# Mutating an antibody Fv against a Xanthomonadales Xcc1710-like protein

The target was an Xcc1710-like domain-containing protein from Xanthomonadales.

Target sequence: MQLMWQPDESPRAITGVDGQRVRMGATWQTRSFWVDARRTQPWTPARLEDIDESALSELLDAGPEVILLGTGPRARLLAPALQAGILRRGCGIECMDNAAAARTYNVLLGEGRAVLAAFLIDAD

Starting Fv, numbered sequentially along each chain: VH: EVQLVESGGGLVQPGGSLRLSCAASGFTLSSYPIHWVRQAPGKGLEWVAYINPSSGYTSYADSVKGRFTISADTSKNTAYLQMNSLRAEDTAVYYCARNSSRFSIGIYFDYWGQGTLVTVSS VL: DIQMTQSPSSLSASVGDRVTITCRASQSIEPFLAWYQQKPGKAPKLLIYSASTLQSGVPSRFSGSGSGTDFTLTISSLQPEDFATYYCQQTLRIRSTFGQGTKVEIK

A model of the two together, with the target as the first chain:
Amino acid sequence: MQLMWQPDESPRAITGVDGQRVRMGATWQTRSFWVDARRTQPWTPARLEDIDESALSELLDAGPEVILLGTGPRARLLAPALQAGILRRGCGIECMDNAAAARTYNVLLGEGRAVLAAFLIDAD
Amino acid sequence: EVQLVESGGGLVQPGGSLRLSCAASGFTLSSYPIHWVRQAPGKGLEWVAYINPSSGYTSYADSVKGRFTISADTSKNTAYLQMNSLRAEDTAVYYCARNSSRFSIGIYFDYWGQGTLVTVSS
Amino acid sequence: DIQMTQSPSSLSASVGDRVTITCRASQSIEPFLAWYQQKPGKAPKLLIYSASTLQSGVPSRFSGSGSGTDFTLTISSLQPEDFATYYCQQTLRIRSTFGQGTKVEIK
């Protein structure tokens, strides 16, 4: 039931997650994307293994204090070297499954945190 | 060497006011938000207020909203809790607590002061 | 608000015992949970954050586990200095909420 994690009133709130998709507003996203308080953008990596420094620099350039990385239907860890690089640029990052990332993002957004969520969606 | 020292507690009549101070050392307030957490005698912990000095964002428990104001003076590395319209149920030990870094997602309190007692009684 | 229900409210144990304290959140908060120890007349002390990560300086006999809404603090072999009150806290929201506390007493 979508009511379990109804978003705040922000137009960038996440409104649903199923195993392969993440819903923003009324639209299901079927490819990887990232979102913050200002915008939604396509994101190139489909899988955790596809994430490189260029993909992470795109997220960091948006200026978040914290990045939530949704790693798909199950939580997986980003390579420690990549995590360390993000921290050295003055940004926190946490990896979790997409449902957890969506719930956490909505909470942080509603409390005025400078949060960016990036969701991996493997469309096959 | 991280320390938080509360002061300003005391006895006050209902309807009165007090201002609590939380002097921080070993870190800068601009890097770590500050909370006030209180504990009534023999009771558990109750969160009261939050300030992020870097952004100016504040938040309050419903039980104190409109009566308490949290603030920070980064030049003095000190946070304050102005408590107005005090009630008997505000009687507690008041702790200031350091939030995990603003770059941390989780909101946990790694350092606490020793507390200052506020007693609201006729 | 995210309600935290802690159990038991108190327990009696002997030095060397394995002690388990549970905490349930009213909604999924994994891994956003912390555990604190508080001795009489003193401020709480952080033991565990992110559900299972030990704070620096905390003895390894303390461990945390859990998922979703259900979390556990374990003391594998209780020591004399461990007789205290323990609190869980949800660390997801700025508006923090704590469990009611578990007092661990000497048997």

All structures and binding outcomes here were predicted by computation, and none was measured.

## Heavy Arg102Gly

Heavy Arg102, in CDR-H3, lay against target Glu65 and formed a salt bridge with it. When it became glycine, predicted affinity fell sharply, and the starting design remained the incumbent, the best so far.

The model could not place this variant reliably, so its contacts were unknown. Glycine offers neither a positive charge nor a side chain to pack, and it may also have loosened the loop.

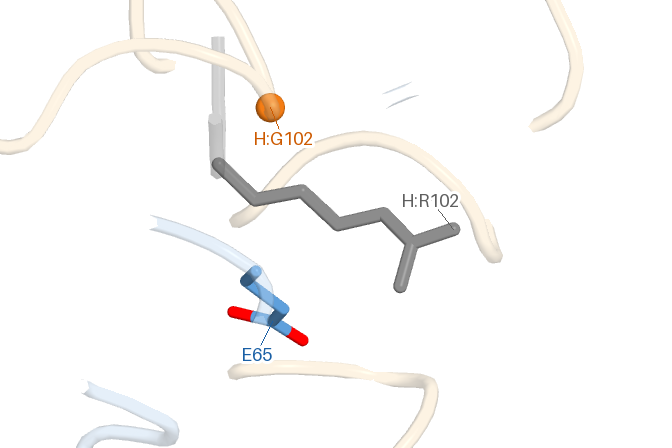
Heavy Arg102Gly is shown with the old side chain in gray, the new residue in orange and target Glu65 in blue. Dashes in these pictures mark polar contacts in a single prediction; a bond that most other predictions lack is treated as absent in the text.

## Heavy Arg102Tyr and light Ser28Trp

Tyrosine replaced the arginine paired with target Glu65, while tryptophan replaced light Ser28, a CDR-L1 residue that only grazed target Arg103. The variant ranked lower than the incumbent and was dropped.

No dependable structure emerged. Tyrosine has bulk but cannot form a salt bridge, a plausible cause of the decline, although the tryptophan may have contributed.

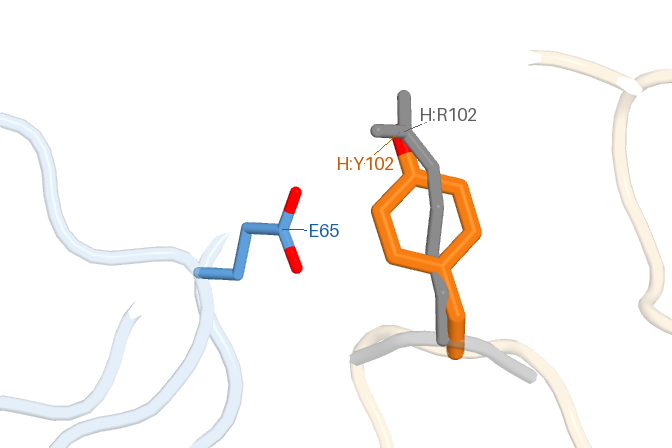
Heavy Arg102Tyr is shown beside target Glu65.

## Heavy Ile105Phe

Heavy Ile105, in CDR-H3, nestled against Val66, Leu68 and Glu94 on the target's strands. Phenylalanine at this position was strongly disfavored by the calculation, so isoleucine stayed.

The new contacts were uncertain. Since both residues are hydrophobic, shape was the likelier problem: a broad, rigid ring may not fit where a smaller, branched side chain did.

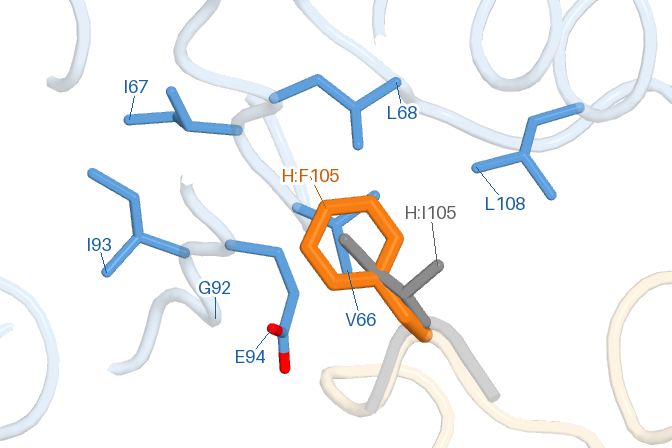
Heavy Ile105Phe is shown with target Val66, Ile67, Leu68, Gly92, Ile93, Glu94 and Leu108.

## Light Ile94Thr

Light Ile94, in CDR-L3, rested on target Glu111 and hydrogen-bonded to it through its own backbone. With threonine there, predicted affinity was essentially unchanged, and the incumbent stood.

Threonine kept the backbone bond and traded the packing for another hydrogen bond to target Glu111, whose backbone also gained a bond from heavy Tyr57. The polar gains may have merely offset the lost packing and the cost of shedding water.

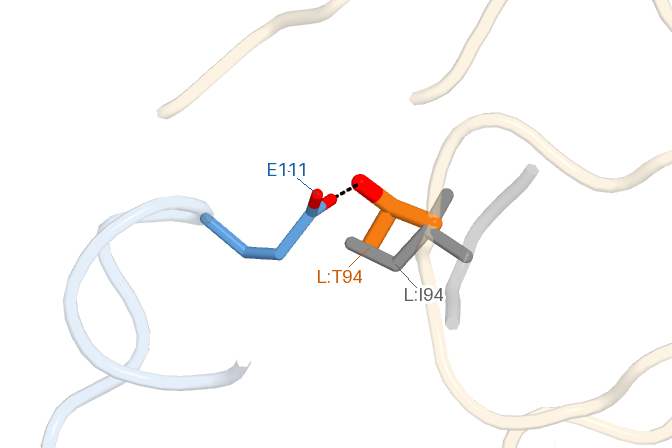
Light Ile94Thr is shown beside target Glu111.

## Light Leu92Arg and light Arg93Phe

These CDR-L3 neighbors sat on a target helix, light Leu92 against target Thr104 and Val107, and light Arg93 against the same valine. Changing them to arginine and phenylalanine made binding less likely, by the model, and neither was kept.

The variant's placement was unresolved. Putting a charge where leucine had covered largely nonpolar surface could have been costly, but the two effects could not be separated.

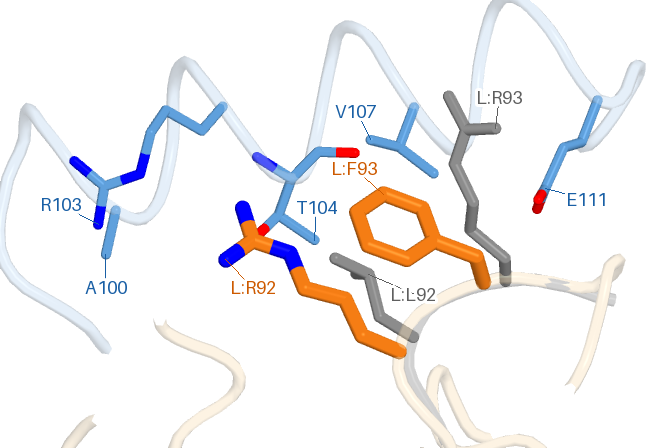
Light Leu92Arg and Arg93Phe are shown with target Ala100, Arg103, Thr104, Val107 and Glu111.

## Heavy Arg102Ser and light Ile94Leu

Serine replaced the arginine that bridged to target Glu65, and leucine replaced the isoleucine on target Glu111. The pair ranked far below the incumbent and was discarded.

The model gave no trustworthy contacts. Serine is short and neutral, so the missing salt bridge was again a suspect, though leucine's different branching might also have mattered.

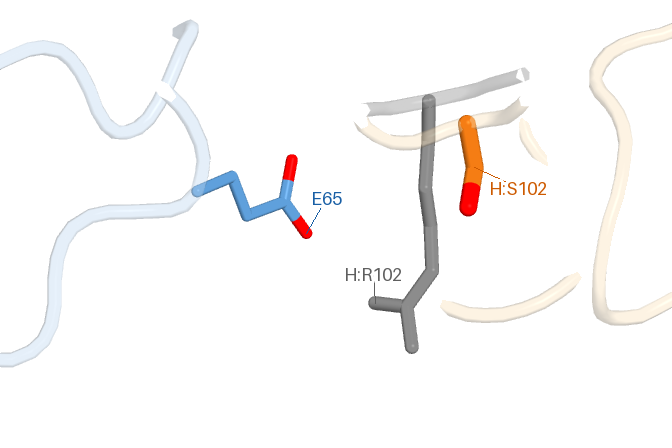
Heavy Arg102Ser is shown near target Glu65, with the variant laid onto the earlier design's pose.

## Heavy Arg102Asn and light Arg93Phe

Two arginines changed here: the heavy one paired with target Glu65 became asparagine, and the light one against target Val107 became phenylalanine. Together they were expected to reduce affinity greatly, and the incumbent held.

The complex could not be modelled with confidence. Losing two positive charges may have weakened attraction to a site bearing several glutamates.

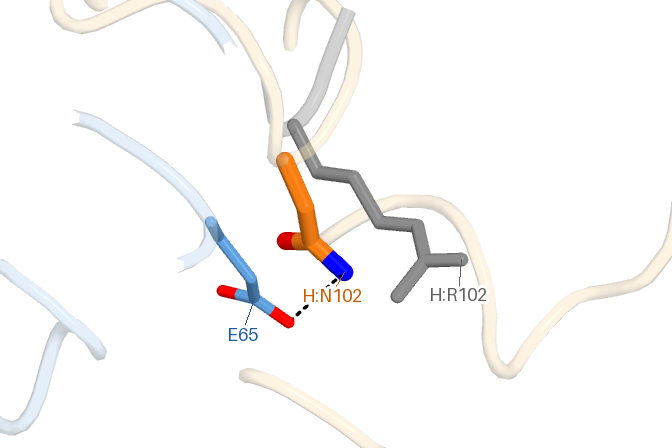
Heavy Arg102Asn, from the double variant, is shown with target Glu65.

## Heavy Arg102Asn

This variant changed only the partner of target Glu65, again to asparagine. Predicted affinity fell, and the arginine was retained.

Although the geometry remained uncertain, a neutral amide apparently could not stand in for arginine's charge and reach. The loss was milder than in the preceding pair, suggesting that light Arg93Phe had added a cost there.

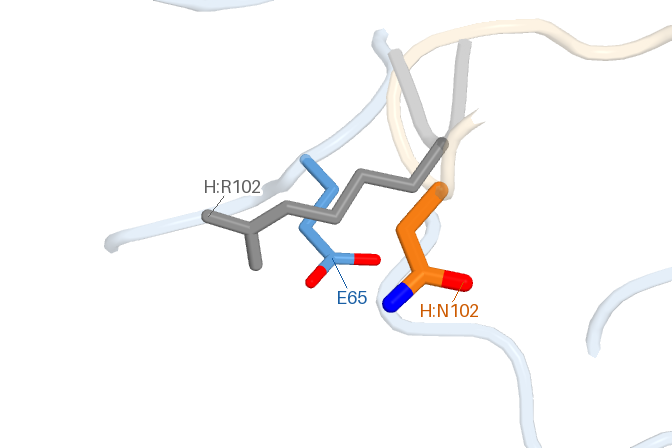
Heavy Arg102Asn alone is shown with target Glu65.

## Heavy Tyr57Glu and heavy Phe103Trp

Heavy Tyr57, in CDR-H2, leaned on target Glu111, while heavy Phe103, in CDR-H3, covered target loop residues Glu65, Gly90 and Cys91. With glutamate and tryptophan in their places, the variant ranked about level with the incumbent and was not adopted.

Heavy Glu57 only brushed target Glu111, Gly112 and Arg113. Tryptophan kept phenylalanine's contacts and added a hydrogen bond to the backbone of target Gly90. Light Arg93 and Ile94 gained packing on target Glu111 and Arg113, respectively, while heavy Arg102 lost its packing on target Glu65. Gains and losses may have cancelled.

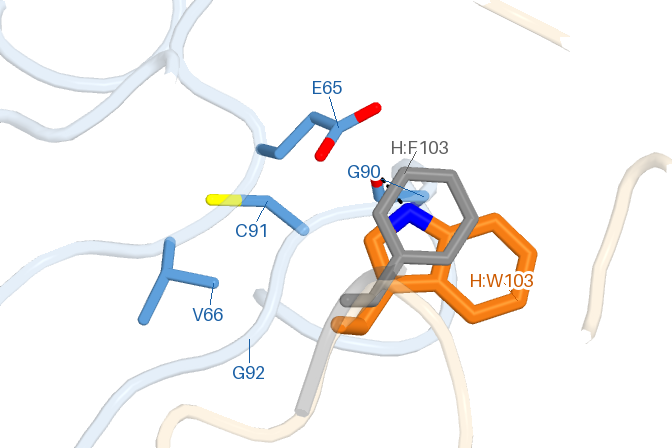
Heavy Phe103Trp is shown with target Glu65, Val66, Gly90, Cys91 and Gly92.

## Heavy Phe103Trp and light Leu92Gly

Tryptophan again replaced the phenylalanine over target Glu65, Gly90 and Cys91, and glycine replaced the leucine on target Thr104 and Val107. The calculation heavily disfavored this combination, which was set aside.

No reliable arrangement was found. Because the tryptophan had been tolerated in the previous variant, suspicion fell on glycine, which would leave the target helix without leucine's hydrophobic cover.

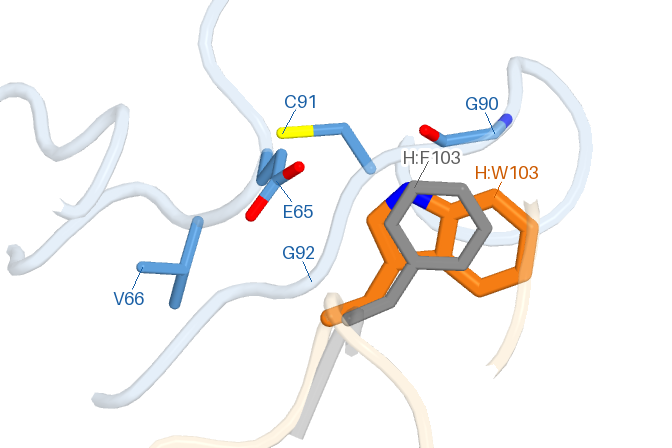
Heavy Phe103Trp is shown among target Glu65, Val66, Gly90, Cys91 and Gly92.

## Light Leu92Trp and light Arg93Tyr

Aromatic rings replaced the leucine on target Thr104 and Val107 and the arginine on target Val107. Predicted affinity dropped steeply, leaving the incumbent in place.

The rings could not be positioned with any certainty. Together they may have been too bulky for the space between CDR-L3 and the target helix.

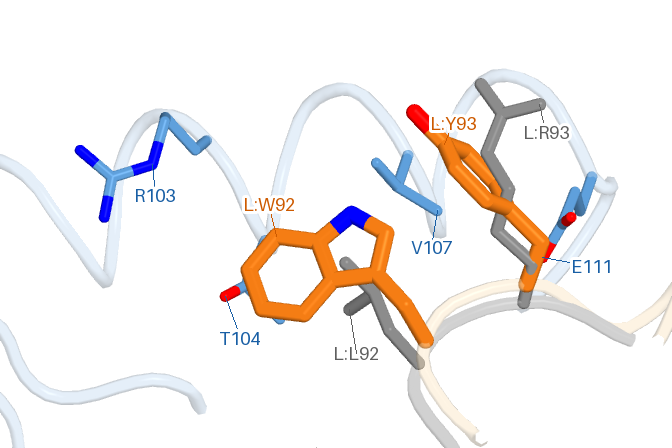
Light Leu92Trp and Arg93Tyr are shown with target Arg103, Thr104, Val107 and Glu111.

## Heavy Tyr57Arg and light Pro31Tyr

Arginine replaced the tyrosine against target Glu111, and tyrosine replaced a CDR-L1 proline that had no consistent target contact. The variant ranked far higher and became the incumbent.

Heavy Arg57 lay against target Gly112. Light Tyr31 hydrogen-bonded to target Glu94 and packed against both it and target Met96. Next door, light Glu30 gained contact with target Ala100 and a salt bridge to target Arg103, while light Ile94 reached target Arg113.

Tyrosine plausibly suited this strand by offering a hydroxyl to the carboxylate and a ring to the methionine. Removing proline might also have let the loop adjust, but this pair alone could not apportion the credit.

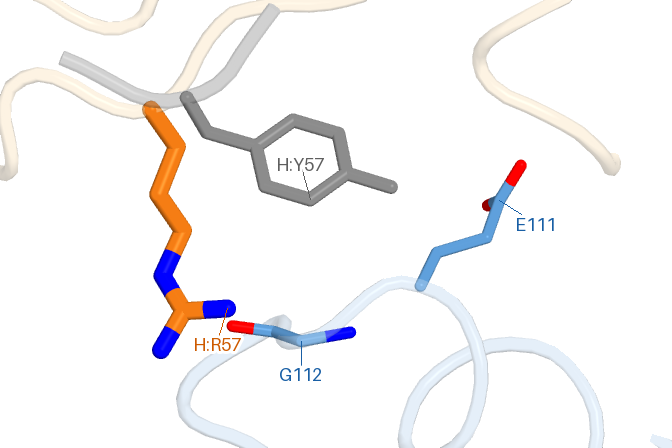
Heavy Tyr57Arg is shown with target Glu111 and Gly112.

## Heavy Arg57Ser and light Arg95Ser

Serines replaced the newly added heavy arginine on target Gly112 and a CDR-L3 arginine that skimmed target Glu111. Predicted affinity hardly moved, so the incumbent kept both arginines.

Heavy Ser57 made no lasting contact, and light Ser95 still only skimmed target Glu111. Neither arginine seemed important, which pointed indirectly to light Tyr31 as the main source of the preceding gain.

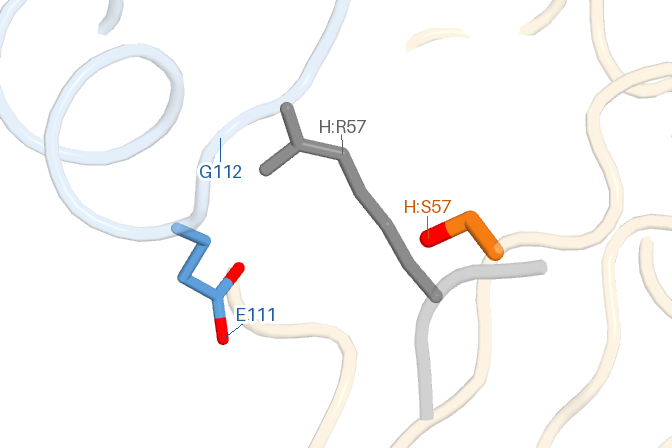
Heavy Arg57Ser is shown with target Glu111 and Gly112.

## Heavy Ser104Lys

Heavy Ser104, in CDR-H3, used its backbone to hydrogen-bond to target Arg113. Lysine here was expected to enhance affinity, and it was carried into the new incumbent.

The backbone bond persisted. Heavy Ile105 gained a backbone hydrogen bond to target Glu94, and heavy Ile107 settled against target Arg113. Lysine made no new contact itself, so it may have acted by shifting the loop or by complementing nearby negative charge.

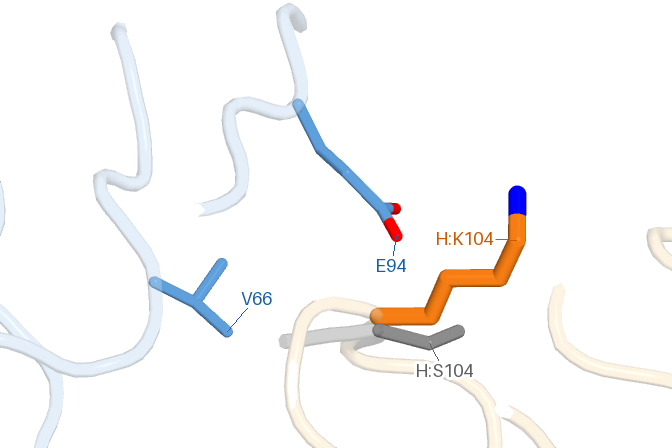
Heavy Ser104Lys is shown with target Val66 and Glu94.

## Heavy Arg57Gly and heavy Phe103Gln

In this incumbent, heavy Arg57 hydrogen-bonded to the backbone of target Glu111, and heavy Phe103 rested on target Gly90 and Cys91. With glycine and glutamine substituted, predicted affinity rose, and both mutations were kept.

Heavy Gly57 had no stable contact. Glutamine preserved the ring's packing and added a hydrogen bond to the backbone of target Gly90. Light Leu92 gained a backbone bond to target Arg113, while light Arg93 lost packing on target Glu111. An amide may suit the target loop's exposed backbone, but neither mutation was tried alone.

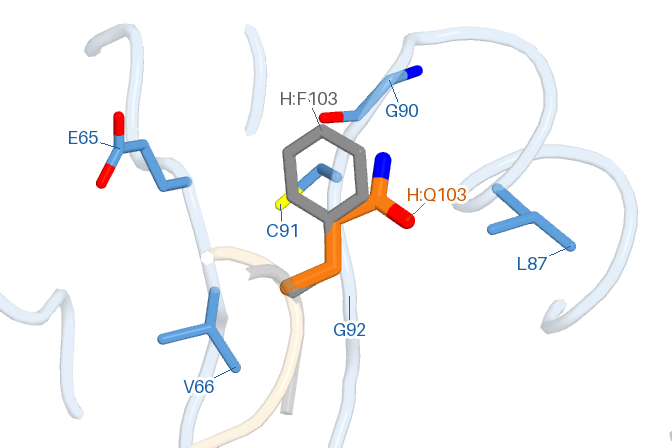
Heavy Phe103Gln is shown with target Glu65, Val66, Leu87, Gly90, Cys91 and Gly92.

## The final design

This last variant was the best overall, ranking far above the start with a confidently predicted interface. Its net mutations were heavy Tyr57Gly, Phe103Gln and Ser104Lys, and light Pro31Tyr.

Final sequence: VH: EVQLVESGGGLVQPGGSLRLSCAASGFTLSSYPIHWVRQAPGKGLEWVAYINPSSGGTSYADSVKGRFTISADTSKNTAYLQMNSLRAEDTAVYYCARNSSRQKIGIYFDYWGQGTLVTVSS VL: DIQMTQSPSSLSASVGDRVTITCRASQSIEYFLAWYQQKPGKAPKLLIYSASTLQSGVPSRFSGSGSGTDFTLTISSLQPEDFATYYCQQTLRIRSTFGQGTKVEIK

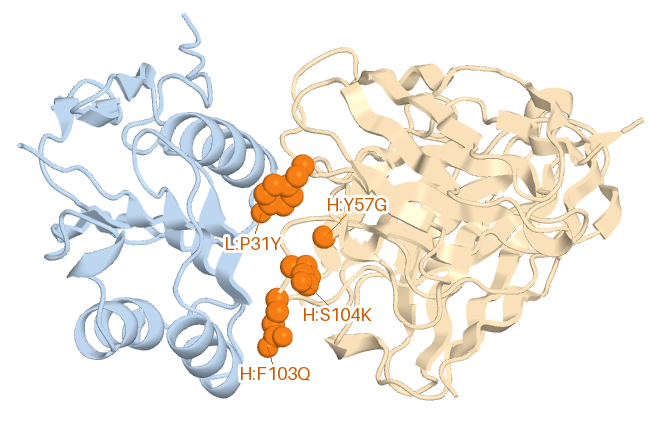
The final complex is shown with the target in pale blue, the binder in pale orange and the side chains that differ from the start as orange spheres.

## What this target wants from a binder

In the heavy chain, the predictions favored arginine at 102 for target Glu65 and a branched aliphatic isoleucine at 105 for target Val66, Leu68 and Leu108. Lysine was preferred to serine at heavy 104. Heavy 103 covered target Gly90 and Cys91 without needing a ring, and heavy 57 needed no side chain.

In the light chain, the favored designs placed Tyr31 by target Glu94 and Met96, Glu30 opposite target Arg103, and Phe32 over target Met96 and Thr104. Light Leu92 and Arg93 covered target Val107, while light 94 held target Glu111 through its backbone as either isoleucine or threonine.

The calculations argued against neutral residues at heavy 102 and phenylalanine at heavy 105. Less directly, since these came in pairs, they disfavored glycine, arginine or tryptophan at light 92 and aromatic rings at light 93.